Q: The target is a putative auto-transporter adhesin head GIN domain-containing protein from Vibrionaceae.

Target sequence: MKEGFIFEFVNGSINTLTFNGKQNAYITELDAKYFHLAINGFGQSLLSGHVEHFIVSLNGAAQVEASSLESQSGKINVSGSGLVKINVVSELDAKVNGSGRIEYLAKPNSLETHVNDSGSISLSQ

Starting minibinder: PPEELVRNDDDVEVRLLAPDGTEVAEFDDRGRVLELLPGFQARIRIRSDRPVTITIDDDRLTIDVD

Predicted structure:
């Protein structure tokens, strides 16, 4: 992933980042209480850092690589065929509608899952 | 000429630069990106005292501050 955006949020005052269409992004050294990543389309996003509350809304076929983003709580919704890889320590609420996939790096303290079709939510290999 | 930066006020700074300092986008007078040049990696550095919402629509960037 060479082309695209590199986001640097100097004091962590980000609320929502929304991608419509096809974008590739690095979101590095995030240090925030709340971060919502909304993707409607395609592309690849790589995230790293620490967030208290991480929300992902993926509608389409994008890939979100957030295993290096340590999140205390996560609410992850994938509709379509996309892939989200996450690292959530405390509470994970994960939902897949369609053929997409959510992979969590390690078992959180509390896990709630819902798969509405042929997709999956599983521990990363 | 210097790139047009979205400098809304003292508590928000946004910069769009290629790795070599080349401008990779055009801005309107409200700091929205009018066009991203294909094949470039754009660095977006944001410093804000207030929550920021960013939307990217293909080649257009919109920034809302609380």
């Amino acid at each position: 992933m060479k082309e695209g955006f590199i986001f640097e949020f100097v004091n962590g005052s980000i609320n929502t980042l929304t991608f419509n269409g096809k974008q590739n992004a690095y979101i590095t050294e995030l240090d925030a209480k709340y971060f919502h990543l909304a993707i409607n389309g395609f592309g690849q996003s790589l995230l790293s850092g620490h967030v208290e509350h991480f929300i992902v809304s993926l509608n389409g076929a994008a890939q979100v690589e957030a295993s290096s983003l340590e999140s205390q709580s996560g609410k992850i919704n994938v509709s379509g065929s996309g892939l989200v890889k996450i690292n959530v320590v405390s509470e994970l609420d994960a939902k897949v509608n369609g053929s997409g996939r959510i992979e969590y790096l390690a078992k959180p303290n509390s896990l709630e899952t819902h798969v509405n079709d042929s997709g999956s939510i599983s521990l990363s290999q | 000429p210097p790139e047009e930066l979205v400098r809304n006020d003292d508590d928000v700074e946004v910069r769009l630069l290629a790795p070599d300092g080349t401008e990779v986008a055009e801005f309107d007078d409200r700091g929205r990106v009018l066009e991203l040049l294909p094949g470039f990696q754009a660095r977006i550095r944001i410093r804000s005292d207030r929550p920021v919402t960013i939307t990217i629509d293909d080649d257009r960037l919109t920034i809302d501050v609380d």

All structures and binding effects here come from a model's predictions, with nothing measured in an assay.

What does E3L/F40E do to the binder?

A: Predicted binding is stronger. E3 has no lasting contact with the target, whereas L3 rests against the target's F5, a good nonpolar match. Loop position 40 only grazes the target with either side chain. The leucine offers the more obvious explanation, though the mutations arrive together. This design becomes the parent.

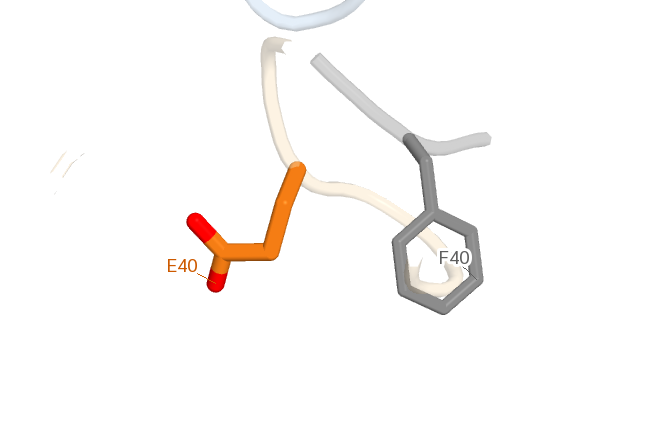
F40E, with no target residue near enough to draw; close-ups show old side chains in gray, new ones in orange and target residues in blue. Each close-up shows one of several predicted models, with close polar atoms joined by dashes; the text counts only contacts that most of the models share.

Q: What about R45N/V52N?

A: It is predicted to bind more weakly than the parent, which stays. In the binder's fifth strand, N45 hydrogen-bonds to the backbone of the target's V10 and N11 but gives up arginine's salt bridge to the target's E8. In the sixth, N52 also makes backbone bonds but loses valine's contact with the target's I14. The new polar contacts apparently do not repay those losses.

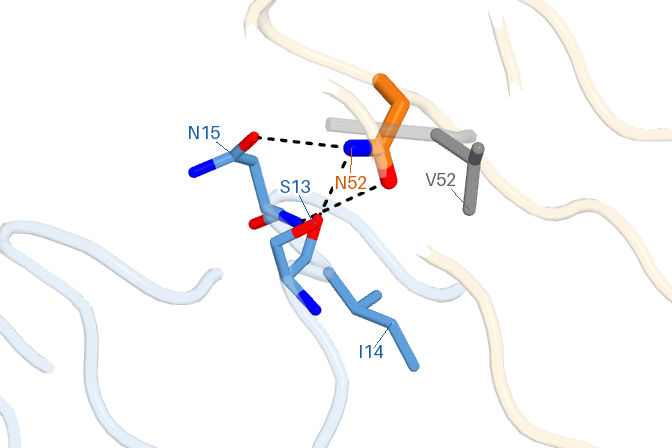
V52N beside the target's S13, I14 and N15.

Q: How does I54F/I56T fare?

A: Predicted binding is much weaker, so neither mutation is kept. Both sit in the sixth strand and retain their backbone bonds. F54 trades the target's F9 and I14 for F7, while T56 trades F7 for F5 and hydrogen-bonds to Q23. A bulky ring and a hydroxyl may each be awkward in this nonpolar patch.

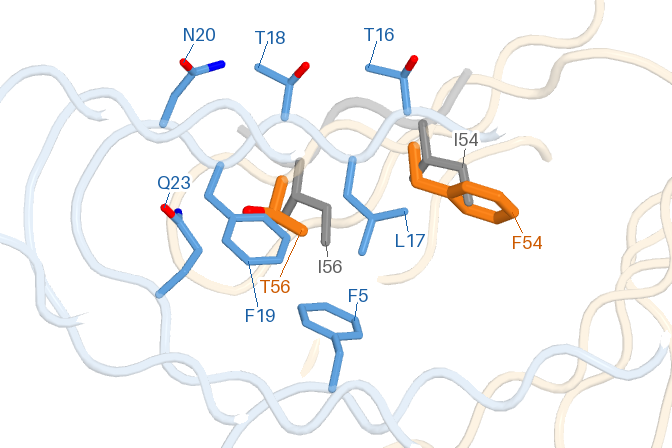
I54F and I56T with the target's F5, T16 through N20, and Q23.

Q: And V33T/R45K/I46P?

A: This design is far inferior by the score and is dropped. I46 pairs its backbone with the target's E8 and V10. Proline has no amide hydrogen to donate, and P46 loses those bonds, though it still touches the target's F9. Broken strand pairing is the likeliest cause. K45 keeps the salt bridge but loses the target's V10, and position 33 lies off the interface.

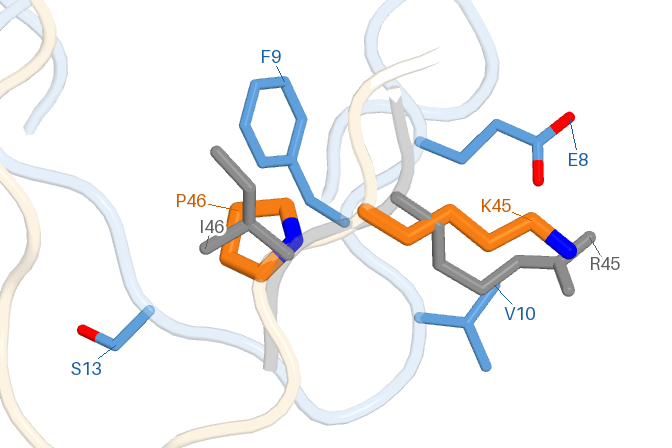
I46P and R45K near the target's E8, F9, V10 and S13.

Q: What happens with L3E/E40F/I54V?

A: Predicted binding is weaker, and the parent stands. The first two mutations restore the starting residues, removing leucine's contact with the target's F5. The shorter V54 keeps its backbone bonds and the target's L17 but no longer reaches F9 or I14. The reversal could explain the decline without any help from valine.

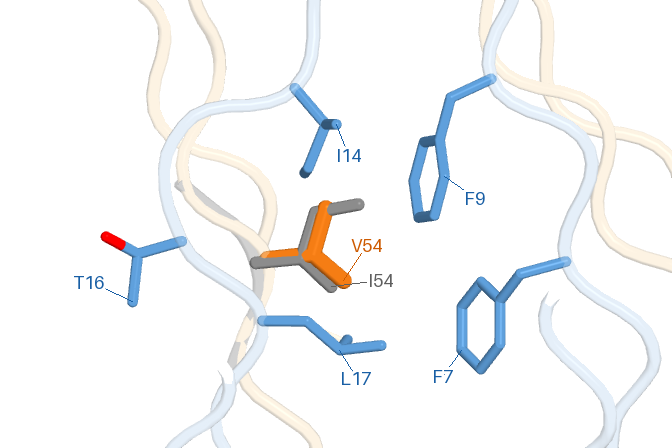
I54V among the target's F7, F9, I14, T16 and L17.

Q: What comes of I44E/D66Y?

A: It is predicted to bind far more weakly and is discarded. The model cannot place this binder reliably, so its contacts are unknown. In the parent, I44 lies against the target's F5 and F7 and pairs with the backbone of I6 and E8, while the terminal D66 just brushes the target's N15. Putting a charge against two aromatic rings is the more plausible problem.

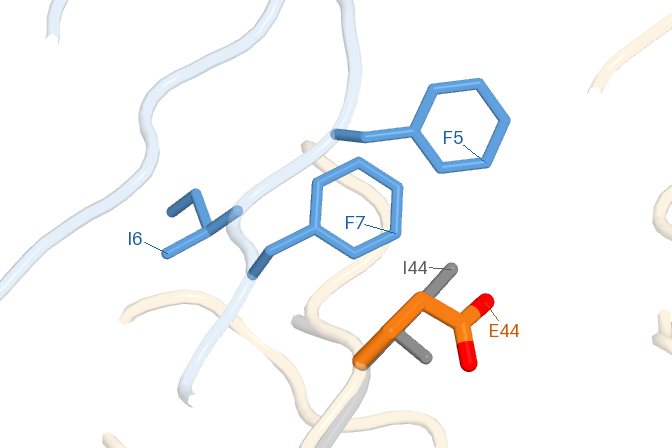
I44E with the target's F5, I6 and F7.

Q: How about R43Y/R45I/V52Q?

A: The design is inferior by the score, leaving the parent in place. Both binder arginines form salt bridges with the target's E8. Y43 still touches the target's I6, and I45 its E8, but neither offers a positive charge. Q52 preserves the backbone pairing while losing the target's I14. Lost charge pairing and lost nonpolar contact may both matter.

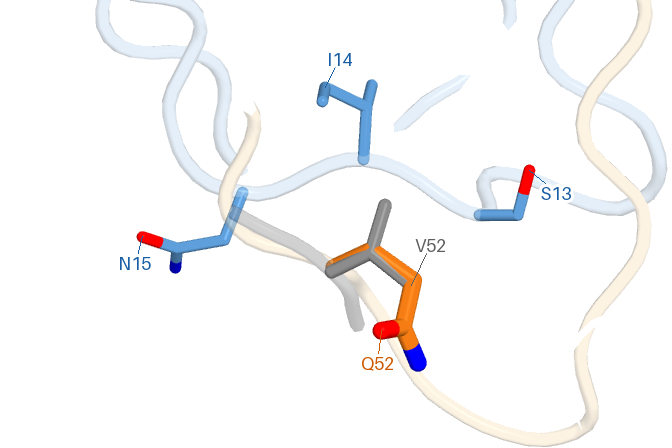
V52Q next to the target's S13, I14 and N15.

Q: What does S48D/I54V do?

A: Predicted binding is essentially unchanged, and the parent is retained. In a binder loop, D48 gains a backbone hydrogen bond to the target's S13 as I46 loses one. V54 again gives up the target's F9 and I14. Valine seems tolerable here, unless the two mutations offset each other.

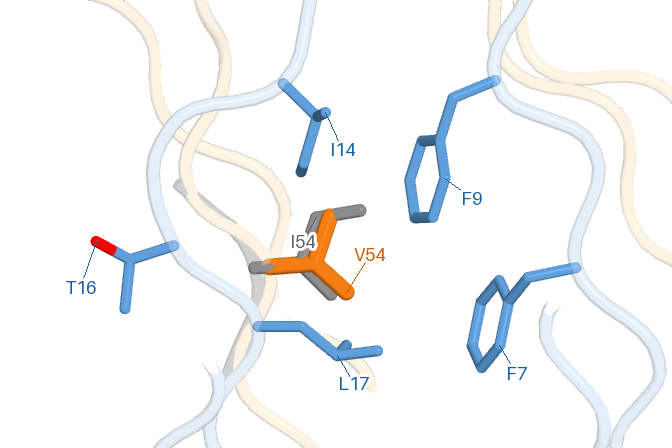
I54V with the target's F7, F9, I14, T16 and L17.

Q: And Q41P/I56V?

A: This design is predicted to bind more tightly and becomes the parent. P41, in the loop before the fifth strand, keeps the target's I6 but leaves G4 and Y26. V56 holds its backbone bonds and the target's F19 and Q23, exchanging F7 for F5, which the binder's L61 now also reaches. Proline may stiffen the loop and valine may fit more snugly, but their effects cannot be separated.

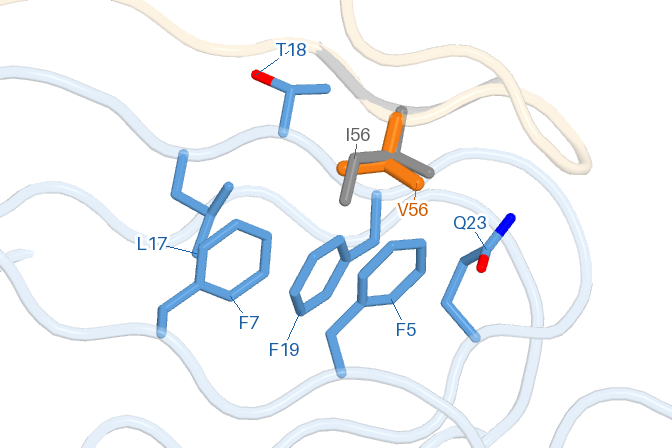
I56V amid the target's F5, F7, L17, T18, F19 and Q23.

Q: What is the effect of I46Y/D58H?

A: Predicted binding is much weaker, so the parent remains. Y46 still meets the target's F9 but, like proline earlier, loses the backbone bonds to E8 and V10. The large ring may push the strands apart. H58 turns a glancing loop contact into backbone bonds with the target's N20 and Q23, which does not rescue the design.

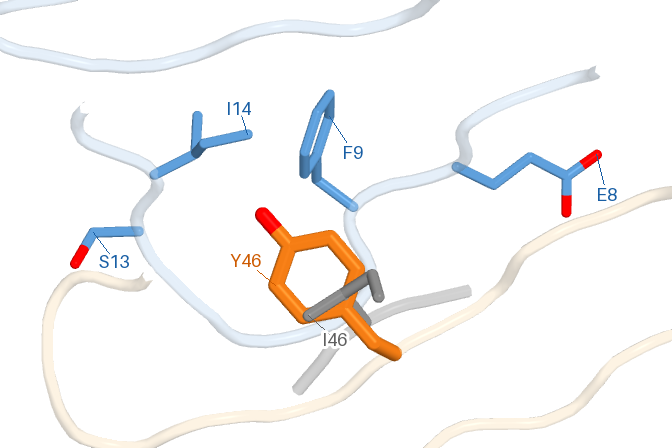
I46Y near the target's E8, F9, S13 and I14.

Q: What about V52T/L61Q?

A: It is predicted to bind more weakly and is set aside. T52 is nearly valine's shape, yet its backbone pairing shifts and its side chain leaves the target's I14. In the seventh strand, Q61 abandons leucine's contacts with the target's F5 and F7 and merely skims K2. Both mutations make a nonpolar contact site polar, which probably explains the result.

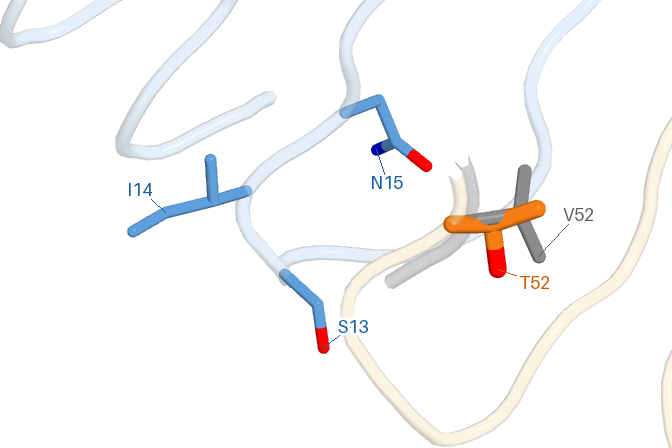
V52T alongside the target's S13, I14 and N15.

Q: How does R43L/S48G compare?

A: It is inferior to the parent by the score and is not kept. L43 lies against the target's I6 and E8 but cannot form arginine's salt bridge, echoing the tyrosine tried there. G48 retains the backbone bond to the target's S13, though glycine may loosen the loop.

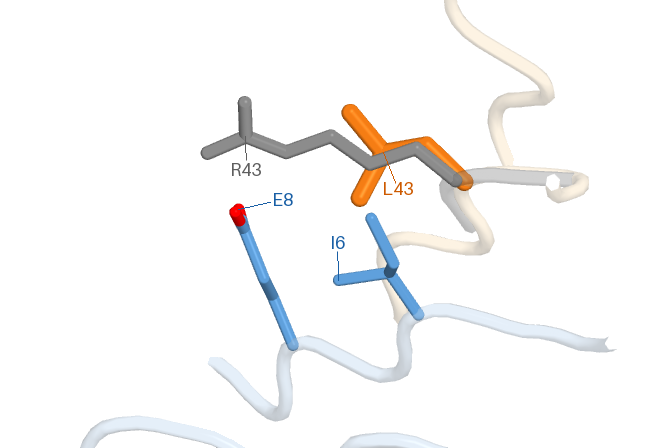
R43L with the target's I6 and E8.

Q: And R47V/V56S?

A: Predicted binding is weaker, so the parent carries on. Position 47, in the fifth strand, touches the target's V10 with either residue. S56 keeps the target's F19 and hydrogen-bonds to Q23 but loses F5. As with threonine, a hydroxyl seems a poor exchange for nonpolar surface here.

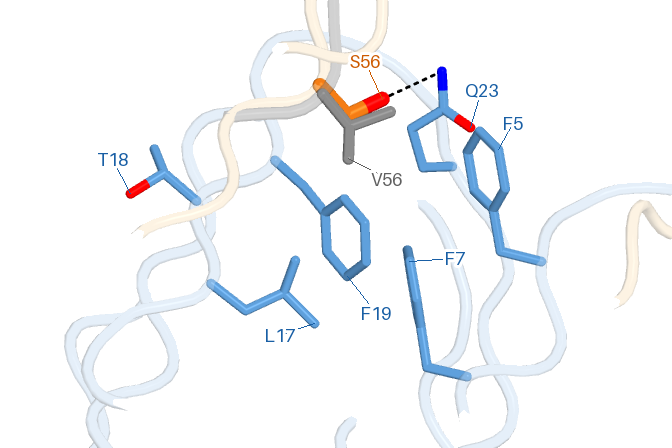
V56S among the target's F5, F7, L17, T18, F19 and Q23.

Q: What happens with L37P/I54V/L61V?

A: Predicted binding is much stronger, making this the new parent. V54 now touches the target's F7, F9 and L17, giving up I14. V61 keeps the target's F5 and releases F7, which the binder's V56 picks up. P37 sits in a loop off the interface and might steady the fold. Since neither earlier design with I54V improved, any benefit from it probably depends on its neighbors, with three valines perhaps fitting well together.

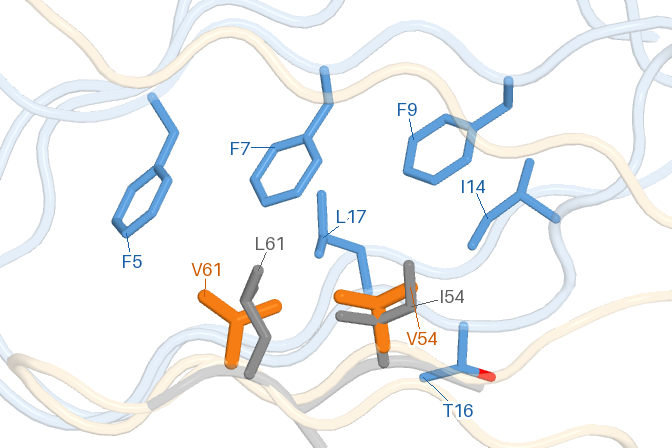
I54V and L61V with the target's F5, F7, F9, I14, T16 and L17.

Q: What does P2L/D10P/L16V do?

A: The design is predicted to bind more weakly and is not adopted. None of these binder positions, in the first strand, a loop and the second strand, holds a contact with the target before or after. The contacts do not explain the result, though an effect on the binder's fold is possible.

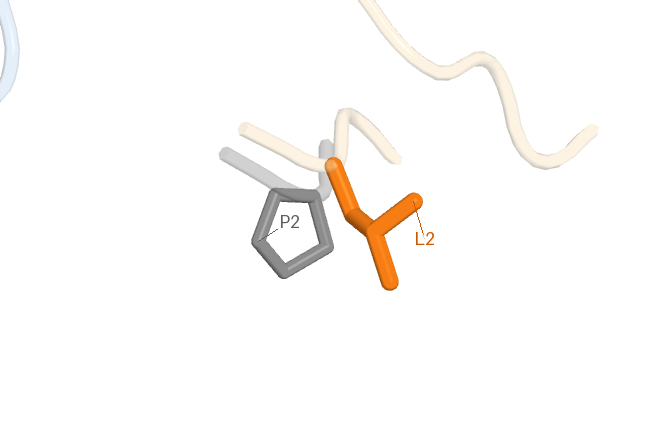
P2L, with no target residue close enough to appear.

Q: How about P41L/D59G?

A: By the score it is inferior, and the parent is unchanged. In this parent, P41 touches the target's E3, F5 and I6, whereas L41 meets G4, I6 and Y26, much as glutamine did. G59 loses a faint contact with the target's K2, and the neighboring binder residue D57 loses its hydrogen bond to the target's N20. Both loops may become too flexible.

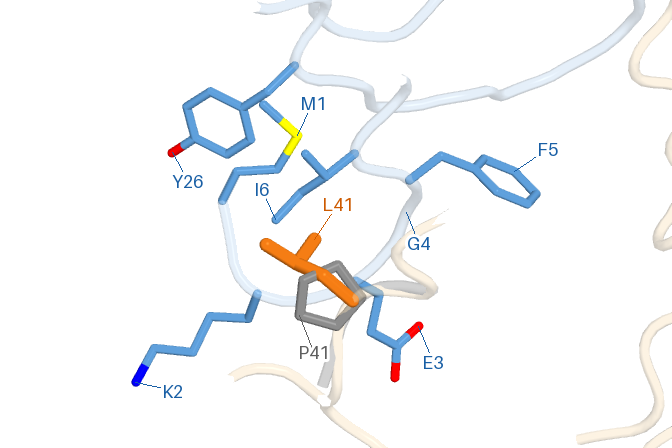
P41L near the target's M1 through I6 and Y26.

Q: And D49E/D59N?

A: Predicted binding is weaker, so neither loop mutation is carried forward. Position 49 stays clear of the target, and position 59 only brushes the target's K2 either way. Removing a negative charge near that lysine could matter, but the contacts show no clear cause.

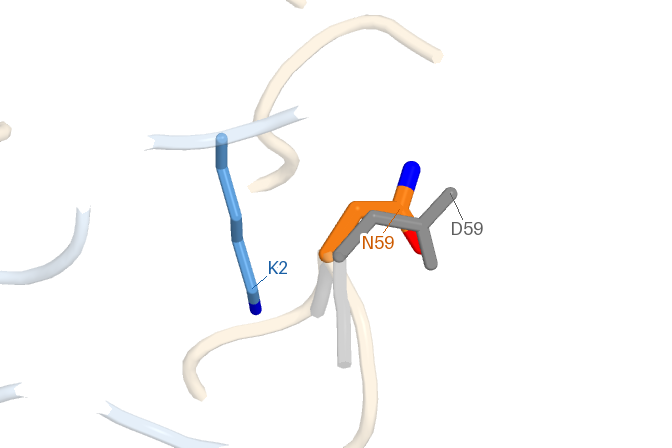
D59N beside the target's K2.

Q: Which design comes out best overall?

A: The one produced by L37P/I54V/L61V, which also carries E3L, F40E, Q41P and I56V. It is predicted to bind far more tightly than the starting design, and its modelled interface is confident.

Final sequence: PPLELVRNDDDVEVRLLAPDGTEVAEFDDRGRVLELPPGEPARIRIRSDRPVTVTVDDDRVTIDVD

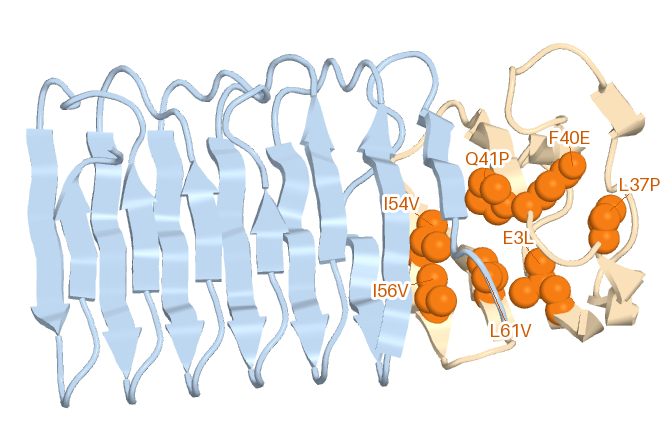
The whole final complex, with the target in pale blue, the binder in pale orange and side chains that differ from the start as orange spheres.

Q: What does this target want from a binder?

A: The predictions favor two binder strands paired backbone to backbone with the target: positions 42, 44 and 46 along the target's G4 to V10, and 52, 54 and 56 along its S13 to N20.

Modest nonpolar side chains suit the target's F5, F7, F9, I14, L17 and F19. The best design supplies isoleucine at 44 and 46 and valine at 52, 54, 56 and 61, with the binder's L3, P41 and A42 also covering the target's F5. The predictions also favor positive charge at 43 and 45, where arginines pair with the target's E8.

They disfavor a charge at 44, proline or tyrosine at 46, phenylalanine at 54, and polar residues at 52, 56 or 61, even when new hydrogen bonds form. Every design changes several residues at once, so these preferences remain inferences about individual positions.